A largely helical surface that mixes nonpolar side chains with acids and lysines poses a double problem: a binder has to cover the greasy parts without burying a charge that has no partner. The surface here belongs to a Rap1a immunity protein domain-containing protein from Paracoccaceae, and the binder is a nanobody.

Target sequence, possibly one domain of the protein: MKIRFLAPAALALGLSATLPAHADLVIQGRAAQALQCSALLYMVSDELYSAGYISKGDLDWAQSAAVVMLDHVPGTDEQKAQAMVQRFQKIFATRSLPDLMKEFDKTAPWCKKNFL

Starting nanobody: EVQLVESGGGVVQPGGSLRLSCAASGFTISDNIMYWYRQAAGIERELIASIVPTGKTIYVKSVKGRFTISRDNSENTMYLQMNSLRAEDTGLYYCAKEKGDGSGFRSKFDQDLLYWGQGTLVTVSS

Folding the sequences together gives this model.
């Protein structure tokens, strides 16, 4: 299972701009922490690759590691992908890229220890 | 004090198999994210696989489904089983471990922050 930023593809499909009001997955506690860790690693590695700081192989590894963290999130692969899209949308709405990088640097050791 | 020693390289035909070993000393392999890299002539080392402390494995697309990483914690040794080998798999294969306590992901993104073995050569040719 590979999770990508879906904003362009989701906009093309017309489904990602709005989520059903009562169909959102409720993810709390340790699962929510794993989801946040996964989303941060995925988003940060994508930005580093786009900026030319890491290779395609490094990106592939980081995105696969983010998926391993999702083993702590309940649900089917499709439900986990939906949860990641929702988390990406929330992060995009609330954080600049520099703030995201700072948050990742501070939380990465804890994320690695707990979910890898 | 940290040492990584690769072995098991050789010459094989396309479609063949090899099993590489990475014997580790000076640290506990199961406490660390361990990596396999390879380097073809004239290009930079590339990450191909890793195994994390929980035992879960991570592969890049070019080797997924063909290579299997594993470890034997009692022998402090990591392995790479390589099946369905192709000419483009030819190269020097290295195992690697993060320097320091390995607490972040930055050492994965900066190869100067890794300990390396000497490498073992894999040649895939007909």
């Amino acid at each position: 299972m590979k999770i990508r930023f879906l904003a362009p593809a989701a906009l093309a499909l017309g489904l990602s701009a709005t989520l059903p009001a009562h169909a959102d997955l409720v993810i709390q506690g340790r699962a929510a922490q794993a989801l946040q860790c996964s989303a941060l690693l995925y988003m940060v590695s994508d930005e580093l690759y786009s900026a030319g700081y890491i290779s395609k192989g490094d990106l592939d590894w980081a995105q696969s590691a983010a998926v391993v963290m999702l083993d702590h999130v309940p649900g089917t692969d499709e439900q986990k992908a939906q949860a990641m899209v929702q988390r990406f949308q929330k992060i995009f709405a609330t954080r600049s890229l520099p703030d995201l990088m700072k948050e990742f640097d501070k939380t990465a050791p804890w994320c690695k220890k707990n979910f890898l | 004090e940290v040492q990584l020693v690769e072995s098991g390289g050789g010459v094989v035909q396309p479609g063949g198999s090899l099993r590489l070993s990475c014997a580790a000393s000076g640290f506990t392999i199961s406490d660390n994210i361990m990596y396999w890299y390879r380097q073809a002539a004239g290009i930079e080392r590339e990450l191909i696989a890793s195994i994390v402390p929980t035992g879960k494995t991570i592969y890049v697309k070019s080797v997924k489904g063909r290579f299997t990483i594993s470890r034997d914690n009692s022998e402090n040794t990591m392995y790479l089983q390589m099946n369905s080998l192709r000419a483009e798999d030819t190269g020097l294969y290295y195992c690697a471990k993060e320097k320091g306590d390995g607490s972040g992901f930055r050492s994965k993104f900066d190869q100067d922050l890794l300990y390396w073995g000497q490498g073992t050569l894999v040649t895939v040719s007909s």

Nothing here is measured; all structures and outcomes are computed predictions. Residues are numbered sequentially along each chain, not by an antibody scheme. Each variant is made from and compared with the baseline, the best design so far. The first baseline is the starting nanobody, which has no reliable placement on the target.

The first variant carries I58T in CDR2, where Ile58 has no assignable contacts yet. It is computed to be unfavorable. The pose remains uncertain with the smaller, more polar threonine, so no contact explains the result.

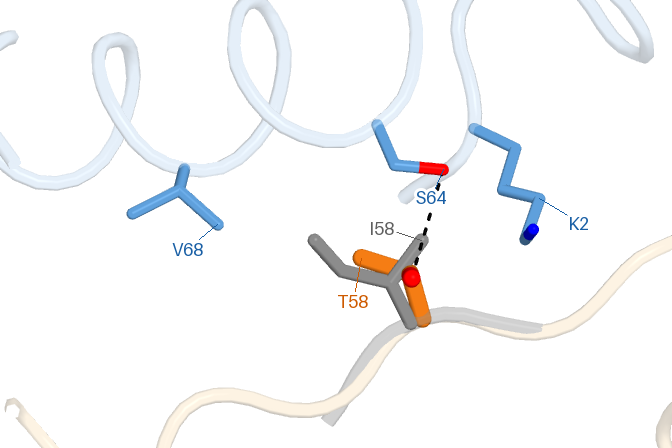
I58T near target Lys2, Ser64 and Val68, with the old binder laid onto the new pose; the old side chain is gray, the new one orange and target residues blue. These views use one predicted model apiece and draw its polar contacts as dashes; a bond that most other predictions lack is treated as absent in the text.

Next, I33Y and Y35V in CDR1 accompany I58H, again at positions without known partners. The calculation disfavors the combination. The nanobody still has no settled position, and the three effects cannot be separated.

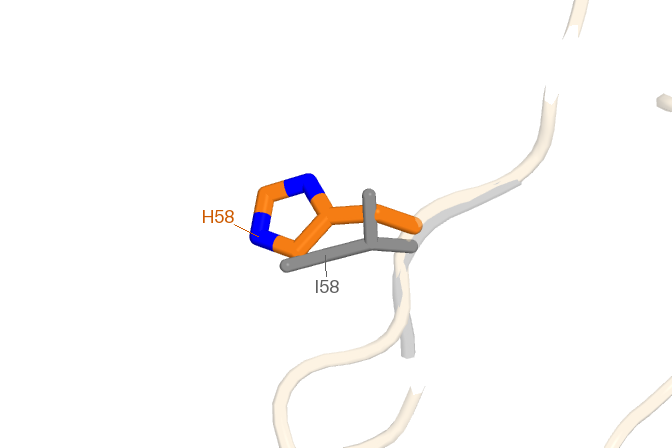
I58H, with the old binder overlaid on the new pose and no target residue close enough to draw.

I58R puts a long, positive side chain in place of the same isoleucine. It is predicted to impair binding. Once more there is no dependable interface to interpret, and the starting design remains the baseline.

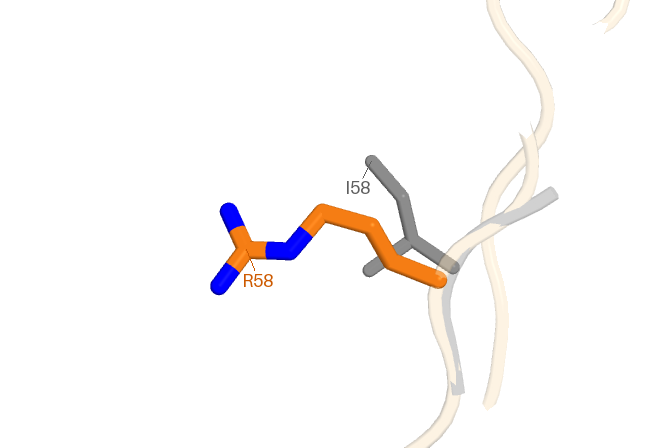
I58R, with the old binder superimposed on the new pose and no target residue in range.

Q111H exchanges a CDR3 glutamine, whose contacts are likewise undefined, for histidine. This variant is favored by the calculation and becomes the baseline. The nanobody now has a pose from which contacts can be read, but His111 makes no consistent one, so its effect may be indirect.

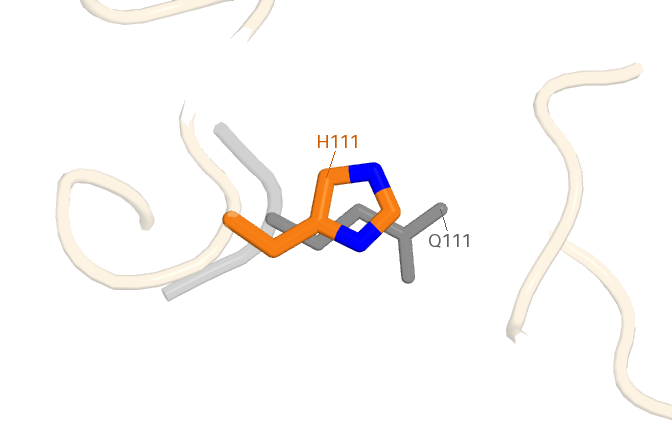
Q111H, with no target residue near enough to show.

S103E adds an acid in CDR3, where Ser103 rests against target Pro109. The result is computed to be about neutral, and the baseline stays. Glu103 only grazes the proline. Binder Val60 and Lys61 gain contacts with target Asp60, while binder Thr54 loses its packing on target Leu116 and binder Gly102 its backbone hydrogen bond to target Lys112. These shifts may cancel.

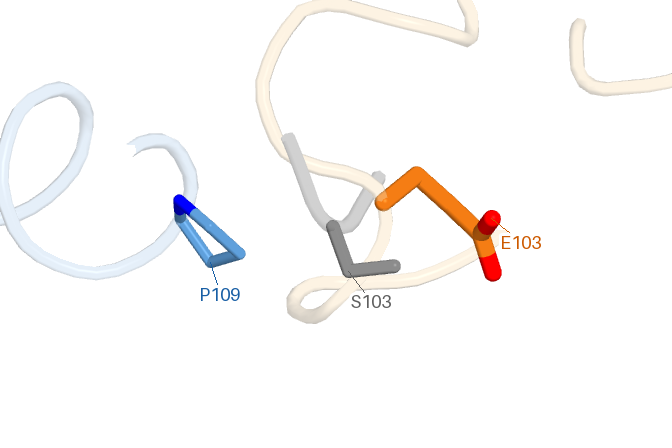
S103E beside target Pro109.

G102D and S103L together replace the glycine that bonds to target Lys112 and the serine that lies against target Pro109. The pair is predicted to improve binding and is carried forward. Both new residues merely brush Pro109. Binder Lys61 gains packing on target Asp60, but binder Thr54 and Phe109 lose theirs on target Leu116 and Asp58, respectively. The contacts do not explain the gain.

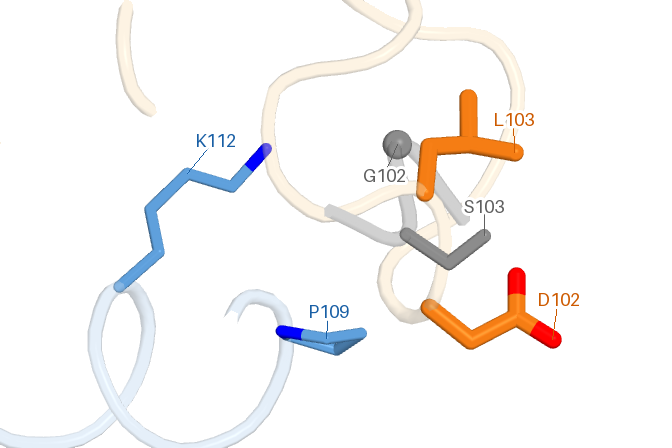
S103L and G102D with target Pro109 and Lys112.

E98W puts tryptophan in place of a CDR3 glutamate that forms a salt bridge with target Lys112. The calculation strongly disfavors it, and the pose becomes unreliable. The likely cause is that the lysine loses its countercharge, though the bulky ring may also fit poorly.

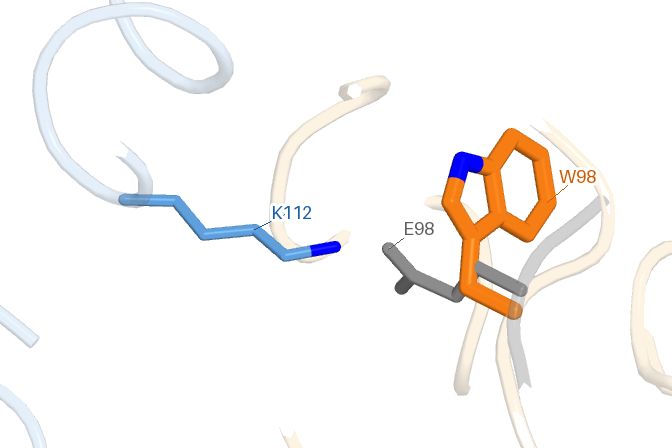
E98W and target Lys112.

K56M and G104M introduce two methionines. In CDR2, Lys56 lies against target Val68 and pairs with target Asp71; in CDR3, Gly104 makes a backbone hydrogen bond to target Lys112. The variant is computed to be highly unfavorable and cannot be placed with confidence. Either the loss of a charge or a side chain where glycine had none could be responsible.

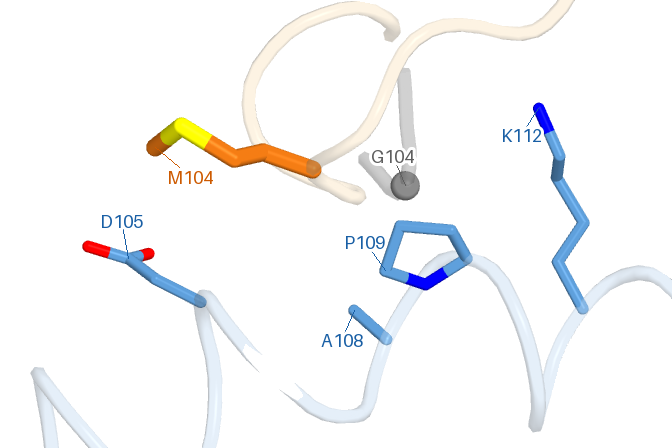
G104M among target Asp105, Ala108, Pro109 and Lys112.

V52Y and T54N in CDR2 come with E98Q. Binder Val52 sits against target Leu116, which Thr54 just reaches, and Glu98 pairs with target Lys112. Binding is predicted to be severely impaired, with no clear pose. Glutamine keeps the size of glutamate without its charge, which again suggests a need for the salt bridge, although crowding by tyrosine could also account for the result.

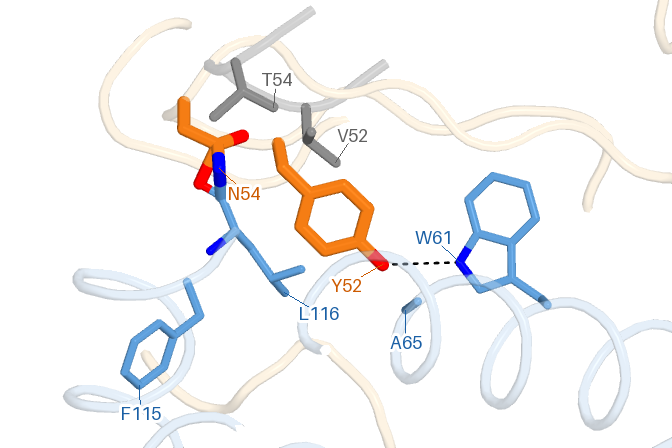
V52Y and T54N with target Trp61, Ala65, Phe115 and Leu116.

R106L, K108P and D112E all fall in CDR3. Binder Arg106 forms a salt bridge with target Asp105, binder Lys108 leans on target Trp61, and binder Asp112 has no regular partner. The set is computed to be favorable and becomes the baseline.

Leu106 nestles against target Leu48 and Phe104, Pro108 keeps the tryptophan contact, and Glu112 still has no steady contact. Binder Asp102 gains a salt bridge to target Lys113, Leu103 a backbone hydrogen bond to target Lys112, and Phe105 a contact with target Cys111. In exchange, binder Phe105 leaves target Trp61, and Phe109 leaves target Leu48 and Ile54. Burial of the leucine and stiffening by proline are plausible benefits, but no substitution is tested alone.

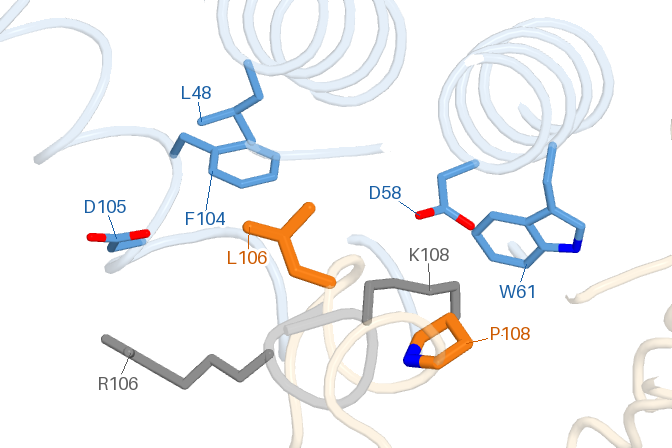
R106L and K108P with target Leu48, Asp58, Trp61, Phe104 and Asp105.

E98R reverses the charge of the glutamate paired with target Lys112. It is predicted to impair binding greatly. No trustworthy pose remains, probably because an attraction to the lysine turns into a repulsion.

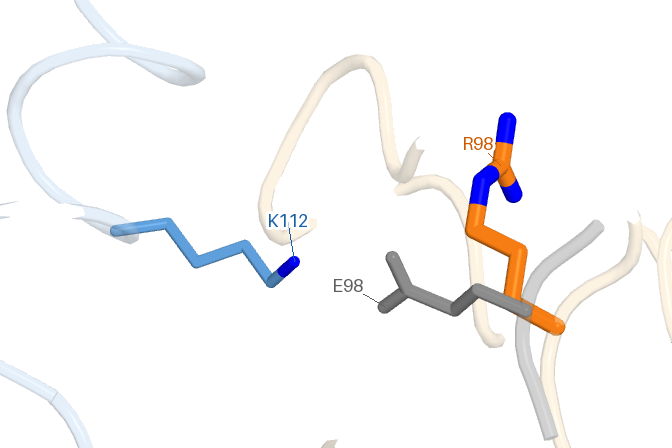
E98R and target Lys112.

I58Q alters a CDR2 isoleucine that in this baseline packs against target Trp61, Ala65 and Val68. The substitution is heavily disfavored by the calculation, and the placement becomes uncertain. An amide probably suits this nonpolar patch poorly, since it would shed water with few hydrogen bonds in return. The earlier polar replacements here agree, though they lacked a defined pose.

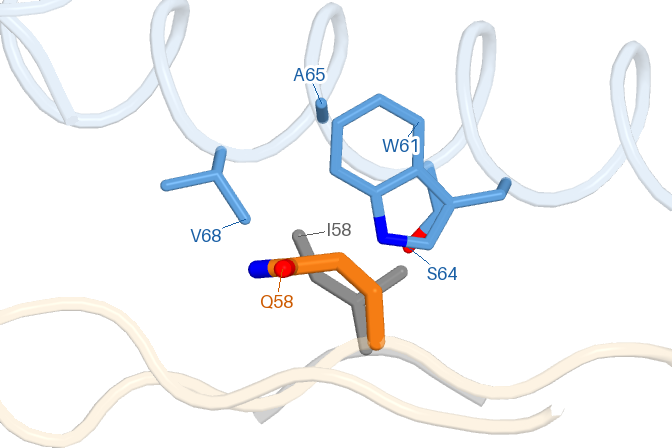
I58Q with target Trp61, Ser64, Ala65 and Val68.

K56R and P108Y change the binder lysine that meets target Val68 and Asp71 and the proline resting on target Trp61. Together they are computed to be very unfavorable. Arg56 keeps the salt bridge and the valine contact, Tyr108 touches target Trp61 and Lys112, and binder Phe109 regains target Ile54. However, three CDR3 contacts disappear: Asp102 with target Lys113, Gly104 with target Lys112, and Phe105 with target Cys111. The tyrosine may reshape the loop, though a cost from arginine cannot be excluded.

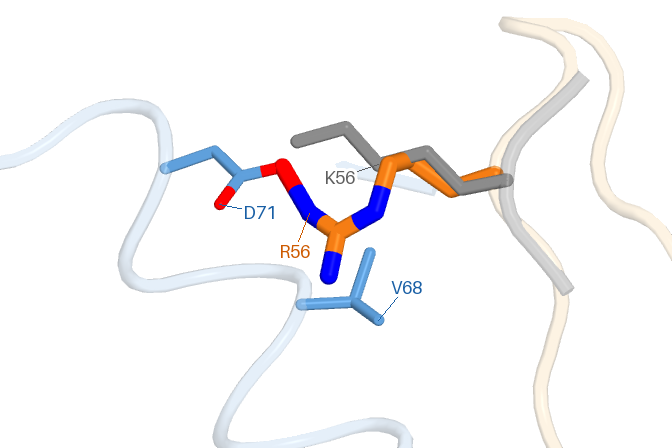
K56R beside target Val68 and Asp71.

Another variant combines I58F, D101F and F105L. Binder Ile58 covers target Trp61, Ala65 and Val68, and Asp101 lightly touches target Lys113. Binder Phe105 sits among target Leu41, Met69, Phe104, Ala108, Cys111, Lys112 and Leu116. The calculation disfavors this variant by a wide margin and gives no reliable pose. A ring may be too bulky at position 58, or leucine too small at 105, and the change at 101 may contribute.

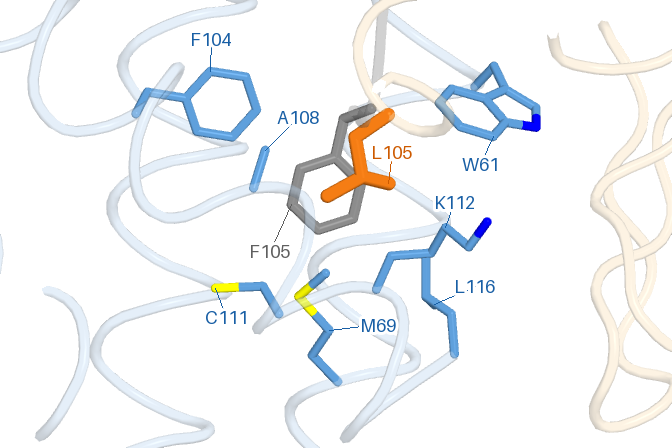
F105L with target Trp61, Met69, Phe104, Ala108, Cys111, Lys112 and Leu116.

F105L also appears with D102A and G104A. Besides the phenylalanine in that pocket, these replace the aspartate paired with target Lys113 and the glycine bonded to target Lys112. The trio is predicted to impair binding sharply. Both alanines make backbone hydrogen bonds to Lys112, but the Lys113 salt bridge goes, as does the hydrogen bond from binder Ser107 to Lys112. Leu105 stays in the pocket without reaching target Cys111 or Leu116. Poorer filling is a likely contributor, alongside the lost polar contacts.

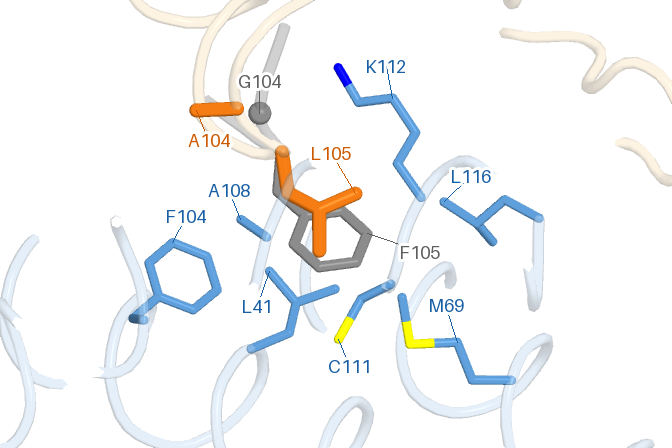
F105L and G104A with target Leu41, Met69, Phe104, Ala108, Cys111, Lys112 and Leu116.

K56N and G104Q place amides where the binder's lysine engages target Val68 and Asp71 and its glycine bonds to target Lys112. This pair is computed to be strongly unfavorable. Asn56 retains only the valine contact, while Gln104 keeps the backbone bond. Binder Ser50, Tyr59 and Phe109 gain contacts with target Trp61, Ser64 and Ile54, respectively, but binder Asp102, Leu103 and Phe105 lose theirs with target Lys113, Lys112 and Cys111. The missing charge at 56 and a disturbed CDR3 are both possible causes.

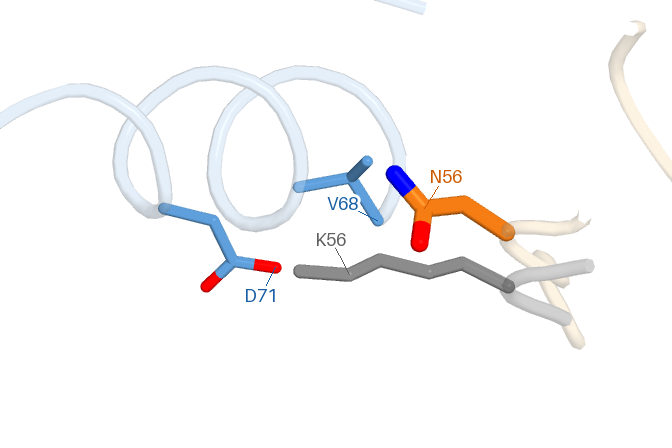
K56N beside target Val68 and Asp71.

P53E, L103D and L106I add two acids and move a side-chain branch. In CDR2, Pro53 skims target Leu116; in CDR3, Leu103 has a backbone hydrogen bond to target Lys112, and Leu106 lies against target Leu48 and Phe104. The variant is strongly disfavored by the calculation. Its pose is too uncertain to show whether the added charges or the altered shapes are responsible.

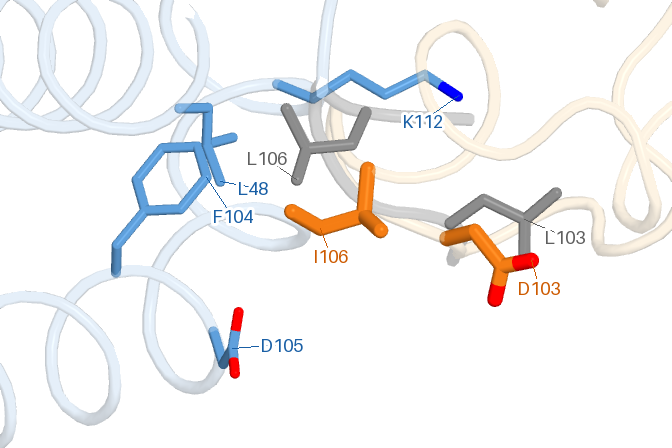
L106I and L103D with target Leu48, Phe104, Asp105 and Lys112.

E98D shortens the glutamate paired with target Lys112 by one methylene group. It is predicted to improve binding and is kept. Asp98 preserves the salt bridge, while binder Leu103 loses its backbone bond to the same lysine. Keeping the charge probably distinguishes aspartate from tryptophan, glutamine and arginine. The contacts do not explain its advantage over glutamate, although a shorter side chain has less flexibility to lose on binding.

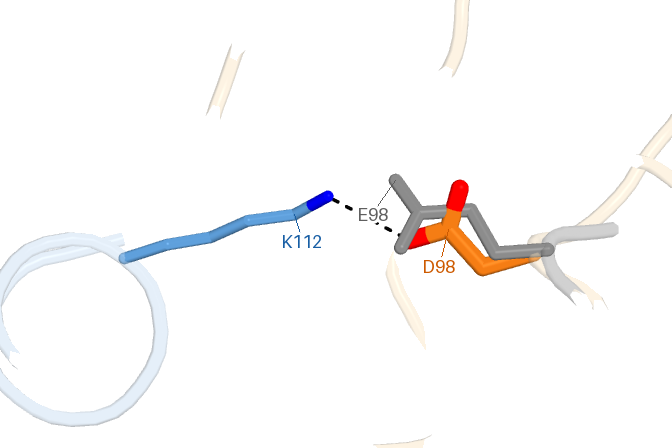
E98D and target Lys112.

This last variant is the best overall and is computed to be far more favorable than the start. It carries E98D, G102D, S103L, R106L, K108P, Q111H and D112E, all in CDR3, and its interface is predicted with confidence.

Final nanobody: EVQLVESGGGVVQPGGSLRLSCAASGFTISDNIMYWYRQAAGIERELIASIVPTGKTIYVKSVKGRFTISRDNSENTMYLQMNSLRAEDTGLYYCAKDKGDDLGFLSPFDHELLYWGQGTLVTVSS

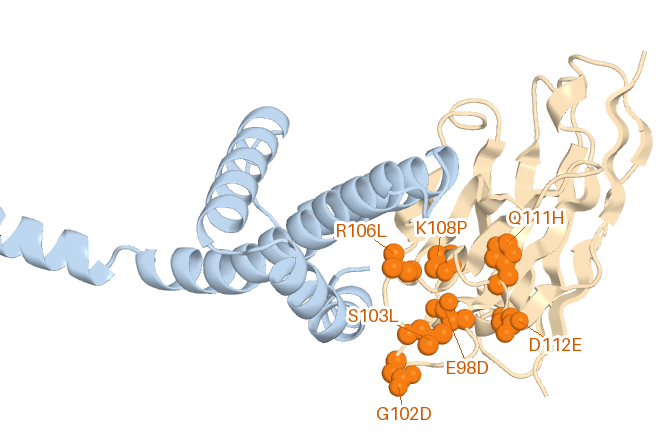
The final complex, with the target pale blue, the binder pale orange and side chains that differ from the start as orange spheres.

The predictions favor a binder that surrounds target Lys112 with polar partners and fills the nonpolar surface beside it. That means an acid at binder position 98, preferably aspartate, with hydrogen bonds from Ser107 and the Gly104 backbone. Binder Phe105 fills the pocket that includes target Leu41, Met69, Cys111 and Leu116, and binder Leu106 covers target Leu48 and Phe104. Binder Ile33 and Val52 add packing on target Leu116.

Around target Trp61, the predictions favor isoleucine at binder position 58, with packing from binder Tyr35, Leu47, Val60, Pro108 and Phe109 and a hydrogen bond from Ser50. Binder Lys56 and Lys61 supply positive partners for target Asp71 and Asp60, although Lys61 also lies near the target's own Lys56.

The clearest things to avoid, by these predictions, are a neutral or positive residue at binder position 98 and a polar one at 58. Replacing binder Lys56, adding a side chain at Gly104, shrinking Phe105 or putting tyrosine at 108 also looks unfavorable, but that evidence comes only from combined substitutions.